A nanobody against a DUF3572 domain-containing protein

The surface this nanobody covers on its target, a DUF3572 domain-containing protein from Alphaproteobacteria, is almost entirely helical, with aromatic and aliphatic side chains interspersed among serines and acidic residues.

Target sequence: MNNHQAENIAIAALQYIAAHETYFDHFLASSGMEAEQIKHAITTVDFQISILDFICLDESLLLSFCQTAEIEPAEPYKAFQYLSYHN

Starting nanobody: QVQLQESGGGSVQAGGSLTLSCAASGYTLERSHPGWFRQAPGKENEGVAAIGRGGLFTTYADSVKGRFTISRDNAKDTVYLRMNSLKPEDTAIYYCASVIRERGSFRYKTYWGQGTQVTVSS

The predicted pose of the binder on its target:
């Protein structure tokens, strides 16, 4: 796992969540953000950590995302760990 | 004030077992992503084990996989590291760490305990 891989997984996770209105609304509610603020936050490490935190908490969401992204179910958690401990 | 307090370190012969505890205060463990790290003399700090906030995933360093088990008890705000089949190479200061989202923001912060010494003699 490196920074580029972890960032790519976080961005893909956001795109997946954003495509699913119920999850997107839940993420916004849990984060306290407005949808328009996401454009400015998407490249920040803290936001990337928050997306990975959110997706790793819900097993159904995690598994469906990983299936779509064609990555192992453990990879989003590894990305979360990498970004949290190397930044 | 967030604080992490390790305990359970000590000296043991090779092949023995120890269980480390990390008591968390100033926040609820349920909202965090705890892990264990270690630093042997003359070496860099390395990740040993970590467990997710939801408990879905654990990760282990290759050198400890199958021998160490991380667990969490959210009701007691405590993280455990059960260490079996200890080797002299496991001798290190073990640190508890936790990744916590700061209230009202997207900022995540990593907090560290003071460390507990584990010594494994051959």
């Amino acid at each position: 796992m490196n920074n580029h891989q972890a960032e790519n997984i976080a961005i893909a996770a956001l795109q997946y969540i954003a495509a699913h209105e119920t999850y997107f609304d839940h993420f916004l509610a849990s984060s306290g953000m407005e949808a328009e603020q996401i454009k400015h936050a998407i490249t920040t490490v803290d936001f990337q950590i928050s997306i990975l935190d959110f997706i790793c908490l819900d097993e159904s969401l995690l598994l469906s995302f990983c299936q779509t992204a064609e990555i192992e179910p453990a990879e989003p958690y590894k990305a979360f760990q990498y970004l949290s401990y190397h930044n | 004030q967030v604080q992490l307090q390790e305990s359970g370190g000590g000296s043991v012969q090779a092949g023995g077992s120890l269980t480390l505890s990390c008591a968390a205060s100033g926040y609820t463990l349920e909202r965090s992503h705890p892990g264990w790290f270690r630093q042997a003399p003359g070496k860099e700090n390395e990740g040993v084990a970590a467990i997710g906030r939801g408990g879905l995933f654990t990760t282990y360093a290759d050198s400890v996989k199958g021998r160490f088990t991380i667990s969490r008890d959210n009701a007691k705000d405590t993280v455990y590291l059960r260490m079996n089949s200890l080797k002299p190479e496991d001798t290190a200061i073990y640190y508890c760490a936790s990744v916590i989202r700061e209230r009202g923001s997207f900022r995540y912060k990593t907090y560290w305990g003071q460390g507990t010494q584990v010594t494994v003699s051959s």

Residues are numbered sequentially along each chain, without an antibody numbering scheme. All structures and binding outcomes here are computed, and none has been checked by experiment.

At the outset, the nanobody's CDR3 stretches from the target's Ser31 across Asp46 and Ser50 to Tyr85, which framework residues Phe37 and Trp112 also touch. CDR2 lies over the target's Leu57, Leu62 and Tyr77, while all three loops converge on its Asp53. Each mutant is made from the running best and compared with it.

Val99→Trp, in CDR3, is predicted to destabilize the complex. The valine rests against the target's Ser84 and Tyr85, whereas the tryptophan mutant cannot be placed reliably on the target. An indole may simply be too large for this spot.

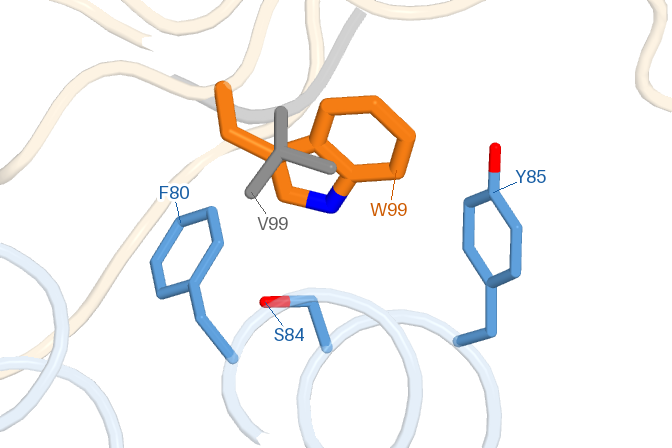
Val99→Trp beside the target's Phe80, Ser84 and Tyr85, with the old side chain gray, the new one orange and target residues blue. Each close-up shows one of several predicted models, with close polar atoms joined by dashes; a bond that most other predictions lack is treated as absent in the text.

Should CDR3 carry Arg107→Lys, predicted affinity holds steady. Arginine lies against the target's Asp46, and lysine keeps the positive charge but only grazes that residue. The closer contact seems to be worth little, and arginine stays.

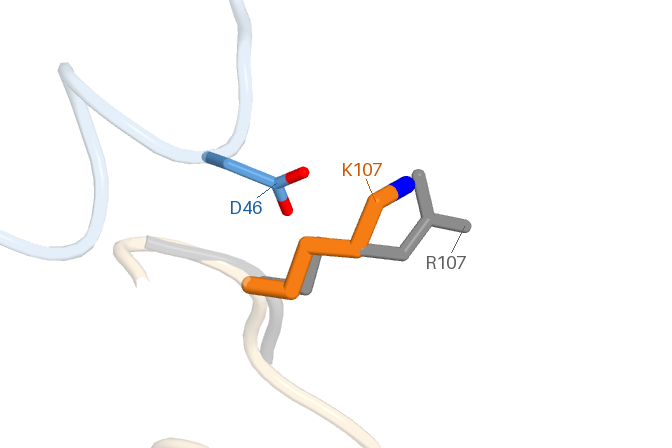
Arg107→Lys beside the target's Asp46.

With Phe106→Ile, next door, modelled affinity stays about where it was. Isoleucine keeps the phenylalanine's contacts with the target's Ser31, Met33, Phe47 and Ser50, giving up Asp46. This patch apparently accepts a branched hydrophobic side chain as readily as a ring. Phenylalanine is retained.

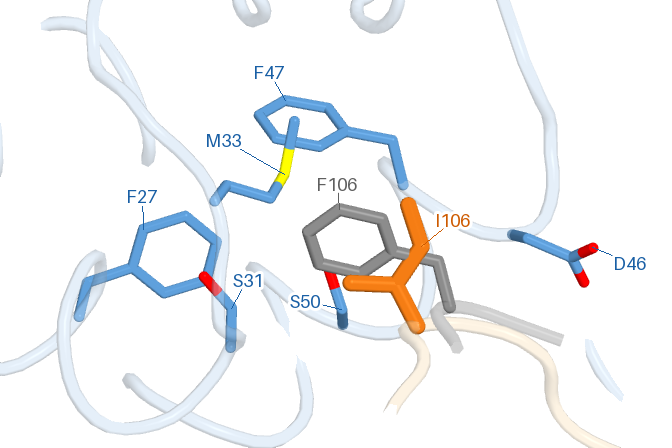
Phe106→Ile among the target's Ser31, Met33, Asp46, Phe47 and Ser50.

Arg107→His leaves the computed stability of the complex essentially unchanged. Histidine lies against the target's Asp46 as arginine does and adds a hydrogen bond to it. The bond brings no evident gain, perhaps because water serves the carboxylate just as well, and the mutation is dropped.

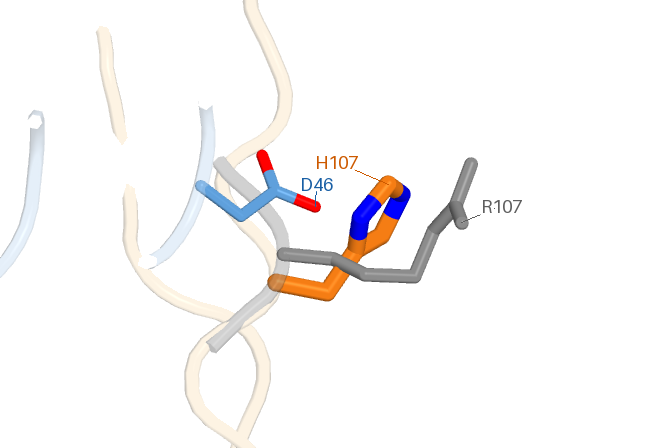
Arg107→His beside the target's Asp46.

Should CDR3 carry Tyr108→Trp, affinity is expected to rise. Tyrosine sits against the target's Ile49, Ser50 and Asp53, hydrogen-bonding to the last. Tryptophan gives up that bond but still covers those residues, extends to Asp46 and Phe80, and makes a hydrogen bond to Ser50 and a backbone hydrogen bond to Asp46. The broader ring probably fills this part-polar, part-hydrophobic surface more completely. This mutant becomes the running best.

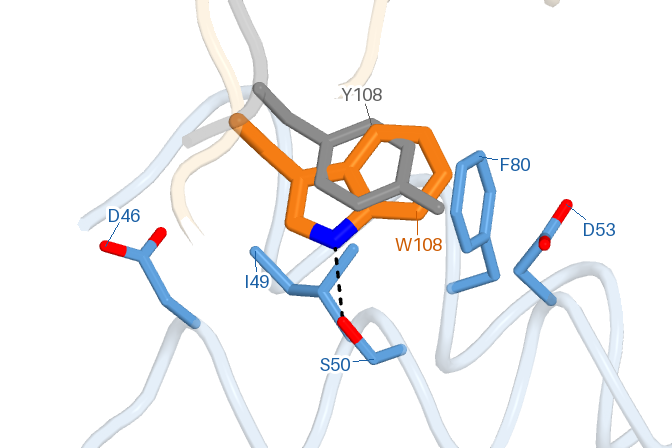
Tyr108→Trp with the target's Asp46, Ile49, Ser50, Asp53 and Phe80.

With Arg53→Leu, in CDR2, predicted affinity falls. Leucine preserves the arginine's contact with the target's Leu57 but cannot form its salt bridge to Asp53. Elsewhere, the nanobody's Ala50 gains contact with Gln81, while Val99 loses Phe80 and Trp108 loses its backbone bond to Asp46. The likeliest cost is leaving the target's Asp53 without its charged partner.

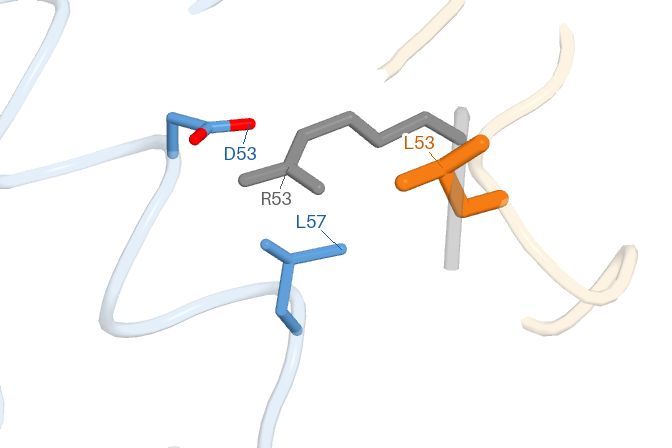
Arg53→Leu facing the target's Asp53 and Leu57.

Arg53→Met is predicted to destabilize the complex. No dependable binding arrangement emerges, so there are no new contacts to read. Methionine is long and flexible but uncharged, which again points to the salt bridge with the target's Asp53. Arginine stays.

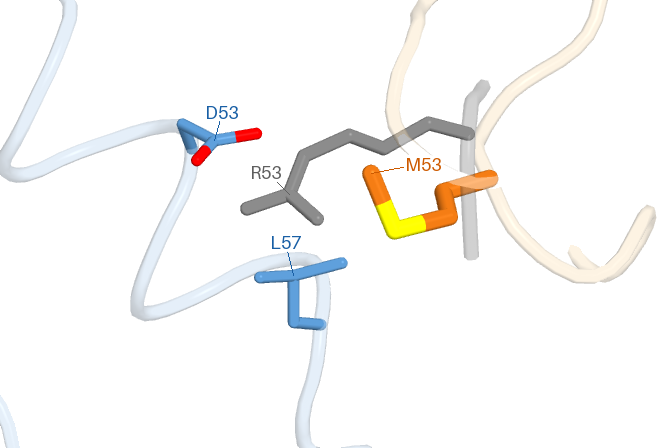
Arg53→Met with the target's Asp53 and Leu57.

Should CDR3 carry Ser105→Pro, computed affinity holds steady. Serine has no consistent contact with the target, and proline merely brushes its Ser31, while the nanobody's Trp108 loses its backbone bond to Asp46. The loop seems to tolerate a more rigid residue here without benefiting, so serine is kept.

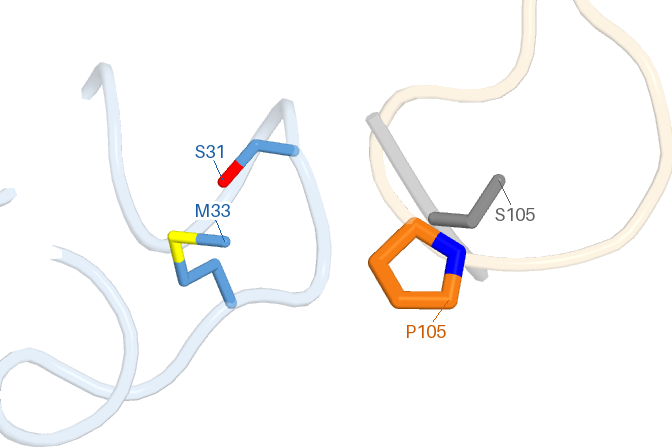
Ser105→Pro near the target's Ser31 and Met33.

With Leu56→Met, in CDR2, modelled affinity hardly moves. Both side chains lean on the target's Glu59, so exchanging one medium-sized hydrophobic residue for another changes little. Leucine remains.

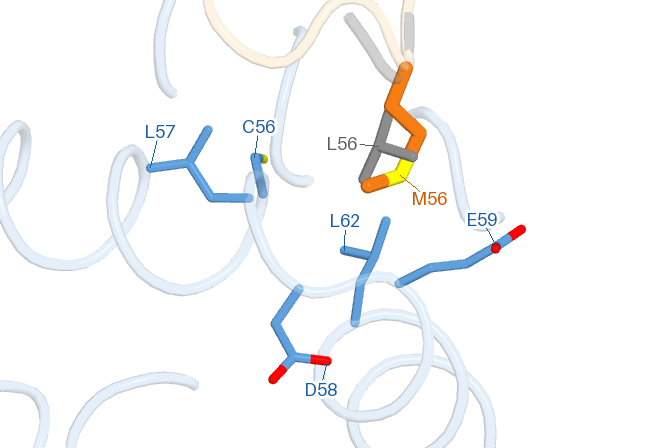
Leu56→Met near the target's Cys56, Leu57, Glu59 and Leu62.

Arg107→Leu makes no real difference to the predicted stability of the complex. In the running best, arginine now only skims the target's Asp46, and leucine does the same. Even the charge at this position appears dispensable, though removing it earns nothing and arginine stays.

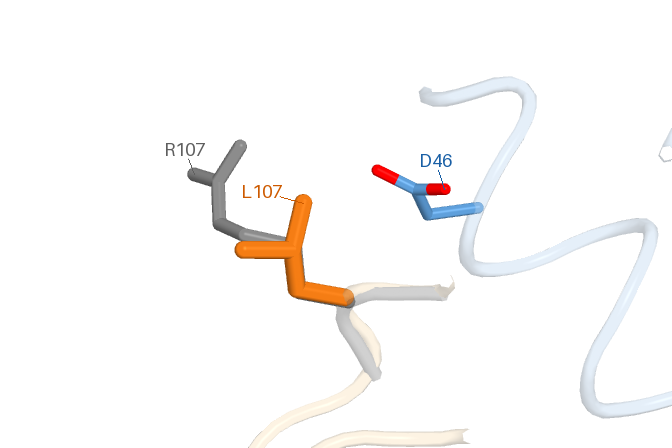
Arg107→Leu beside the target's Asp46.

Should CDR2 carry Phe57→Leu, affinity is expected to rise. Phenylalanine touches the target's Leu62, Pro73, Ala74 and Tyr77. Leucine keeps Leu62 and Tyr77 and exchanges the others for Cys56, while the nanobody's neighboring Leu56 loses touch with Glu59. The contacts alone do not explain the gain, but a smaller, branched side chain may settle more comfortably into this hydrophobic patch. The mutation joins Trp108 in the running best.

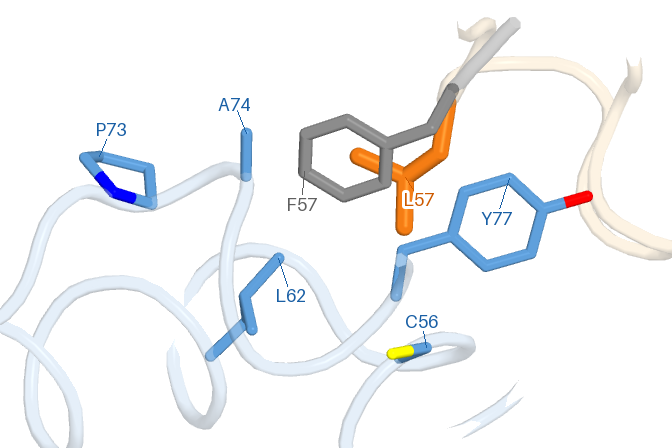
Phe57→Leu among the target's Cys56, Leu62, Pro73, Ala74 and Tyr77.

With Gly54→Tyr, also in CDR2, predicted affinity falls sharply. Glycine makes only glancing contact with the target's Leu57. Tyrosine lies firmly against it, and the nanobody's Thr59 picks up the target's Lys78. Added contact does not account for such a loss, which may instead come from crowding or from strain in a loop that relies on glycine's flexibility.

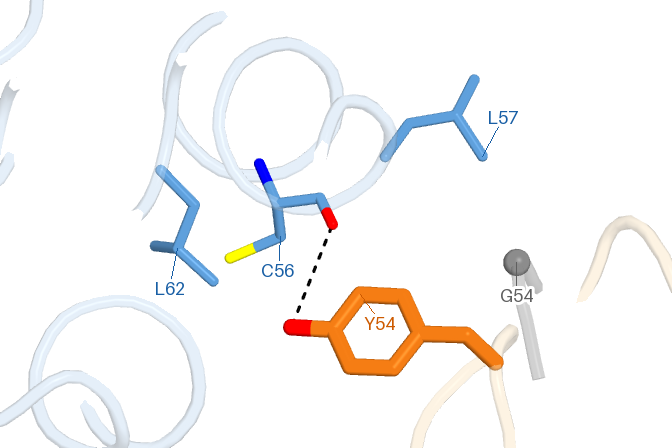
Gly54→Tyr near the target's Cys56, Leu57 and Leu62.

Gly54→Lys is predicted to destabilize the complex severely. Lysine too makes fuller contact with the target's Leu57, while the nanobody's Ala50 gains Gln81 and its Val99 loses Phe80. That such different side chains fare alike suggests the trouble is their bulk, or the loss of glycine itself. Glycine is kept.

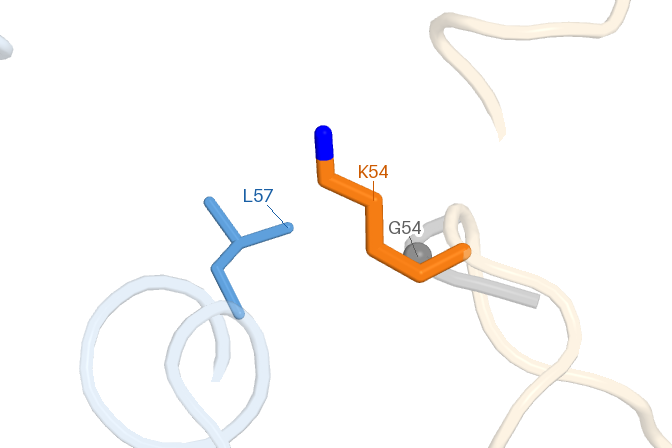
Gly54→Lys beside the target's Leu57.

Should CDR3 carry Thr110→Trp, computed affinity falls. Like threonine, tryptophan hydrogen-bonds to the backbone of the target's Ser84 and touches Tyr85, and it adds close contact with Ser84. However, the nanobody's Ala97 and Val99 both lose Tyr85. The large ring seems to disturb the fit of its neighbors around that tyrosine, and threonine stays.

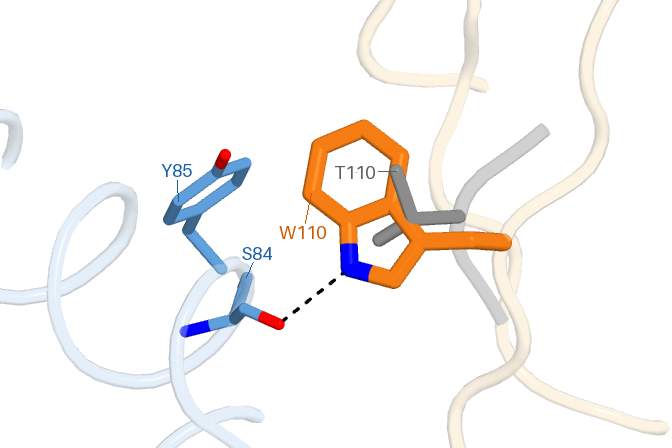
Thr110→Trp with the target's Ser84 and Tyr85.

With Gly52→Gln, in CDR2, predicted affinity rises. Glycine offers only a backbone hydrogen bond to the target's Tyr77. Glutamine keeps it, lies against Tyr77 and Cys56, and hydrogen-bonds to the backbone of Cys56, while the nanobody's Leu56 regains Glu59. The side chain appears to fill vacant space and give its amide a partner. This mutant becomes the running best.

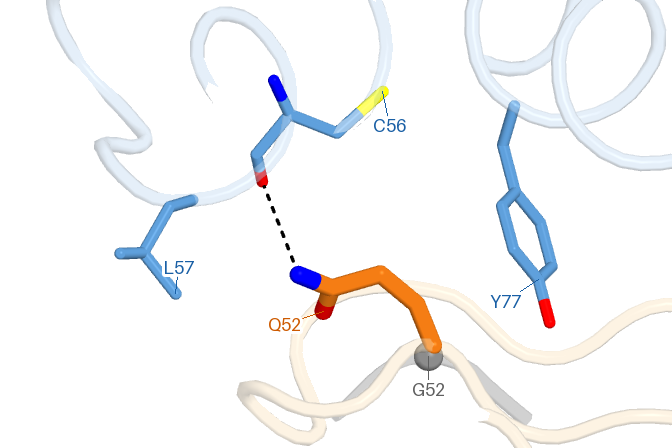
Gly52→Gln with the target's Cys56, Leu57 and Tyr77.

Arg53→Lys leaves the modelled complex about as stable as before. Lysine loses the arginine's close fit against the target's Asp53 and Leu57 but keeps the salt bridge to Asp53. Taken with the leucine and methionine mutants, this suggests that positive charge matters more here than exact shape. Arginine is retained.

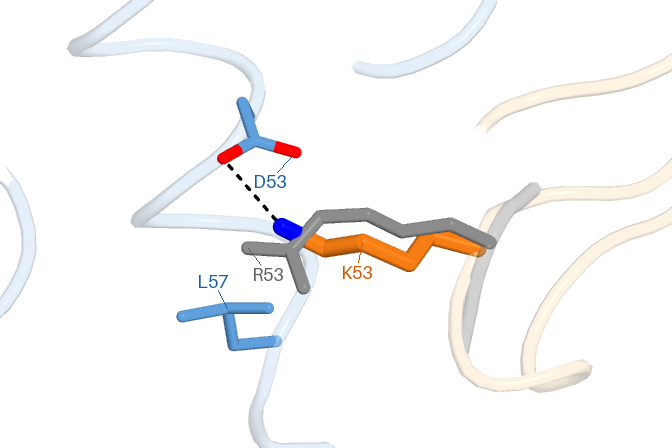
Arg53→Lys facing the target's Asp53 and Leu57.

Should CDR2 carry Gln52→Asn, affinity is expected to hold steady. The shorter amide keeps the hydrogen bonds to the target's Cys56 and Tyr77 and still rests on Tyr77, though no longer on Cys56. Elsewhere, the nanobody's Arg107 gains contact with Asp46, and Phe106 loses Phe27 and Ser50. Either amide seems able to do the job, and glutamine stays.

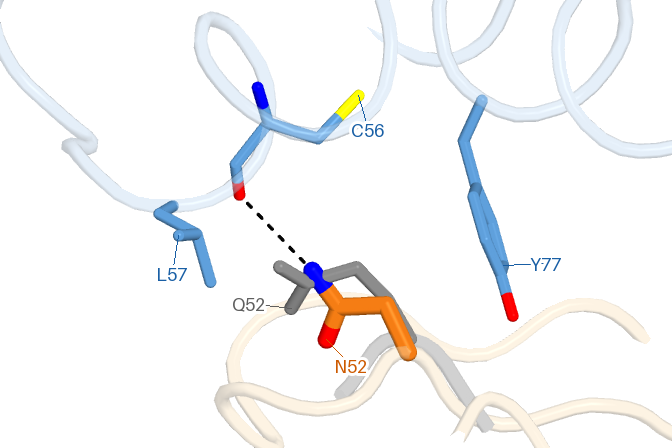
Gln52→Asn with the target's Cys56, Leu57 and Tyr77.

The best design overall carries Tyr108→Trp, Phe57→Leu and Gly52→Gln. It is predicted to bind far better than the starting nanobody, with a confidently modelled interface.

Final nanobody: QVQLQESGGGSVQAGGSLTLSCAASGYTLERSHPGWFRQAPGKENEGVAAIQRGGLLTTYADSVKGRFTISRDNAKDTVYLRMNSLKPEDTAIYYCASVIRERGSFRWKTYWGQGTQVTVSS

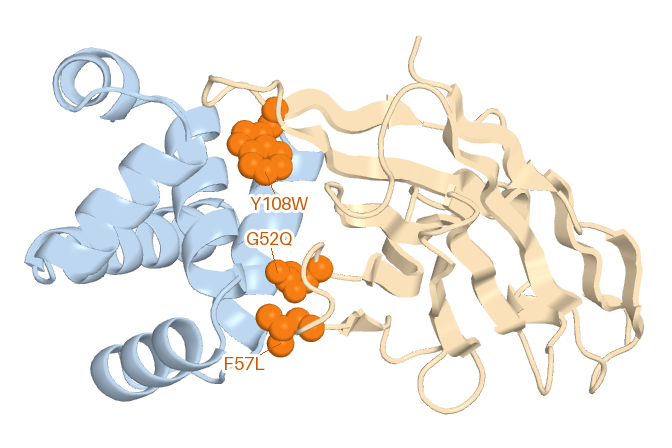
The final complex, with the target pale blue, the nanobody pale orange and the side chains that differ from the start as orange spheres.

For this target, the predictions favor a tryptophan at nanobody position 108, spanning the target's surface from Asp46 to Phe80, and a hydrophobic residue at 106, phenylalanine or isoleucine, over its Met33 and Phe47. In CDR2 they favor an amide at 52 to reach the backbone of the target's Cys56, arginine or lysine at 53 to pair with its Asp53, and leucine over phenylalanine at 57, against its Leu62 and Tyr77. Nanobody positions 56, 105 and 107 accept the substitutions tried but gain nothing from them.

The predictions argue against removing the positive charge at nanobody position 53, against tryptophan in place of the compact Val99 and Thr110 around the target's Tyr85, and most strongly against a large side chain in place of Gly54. Extra bulk seems to help only where the target has room for it.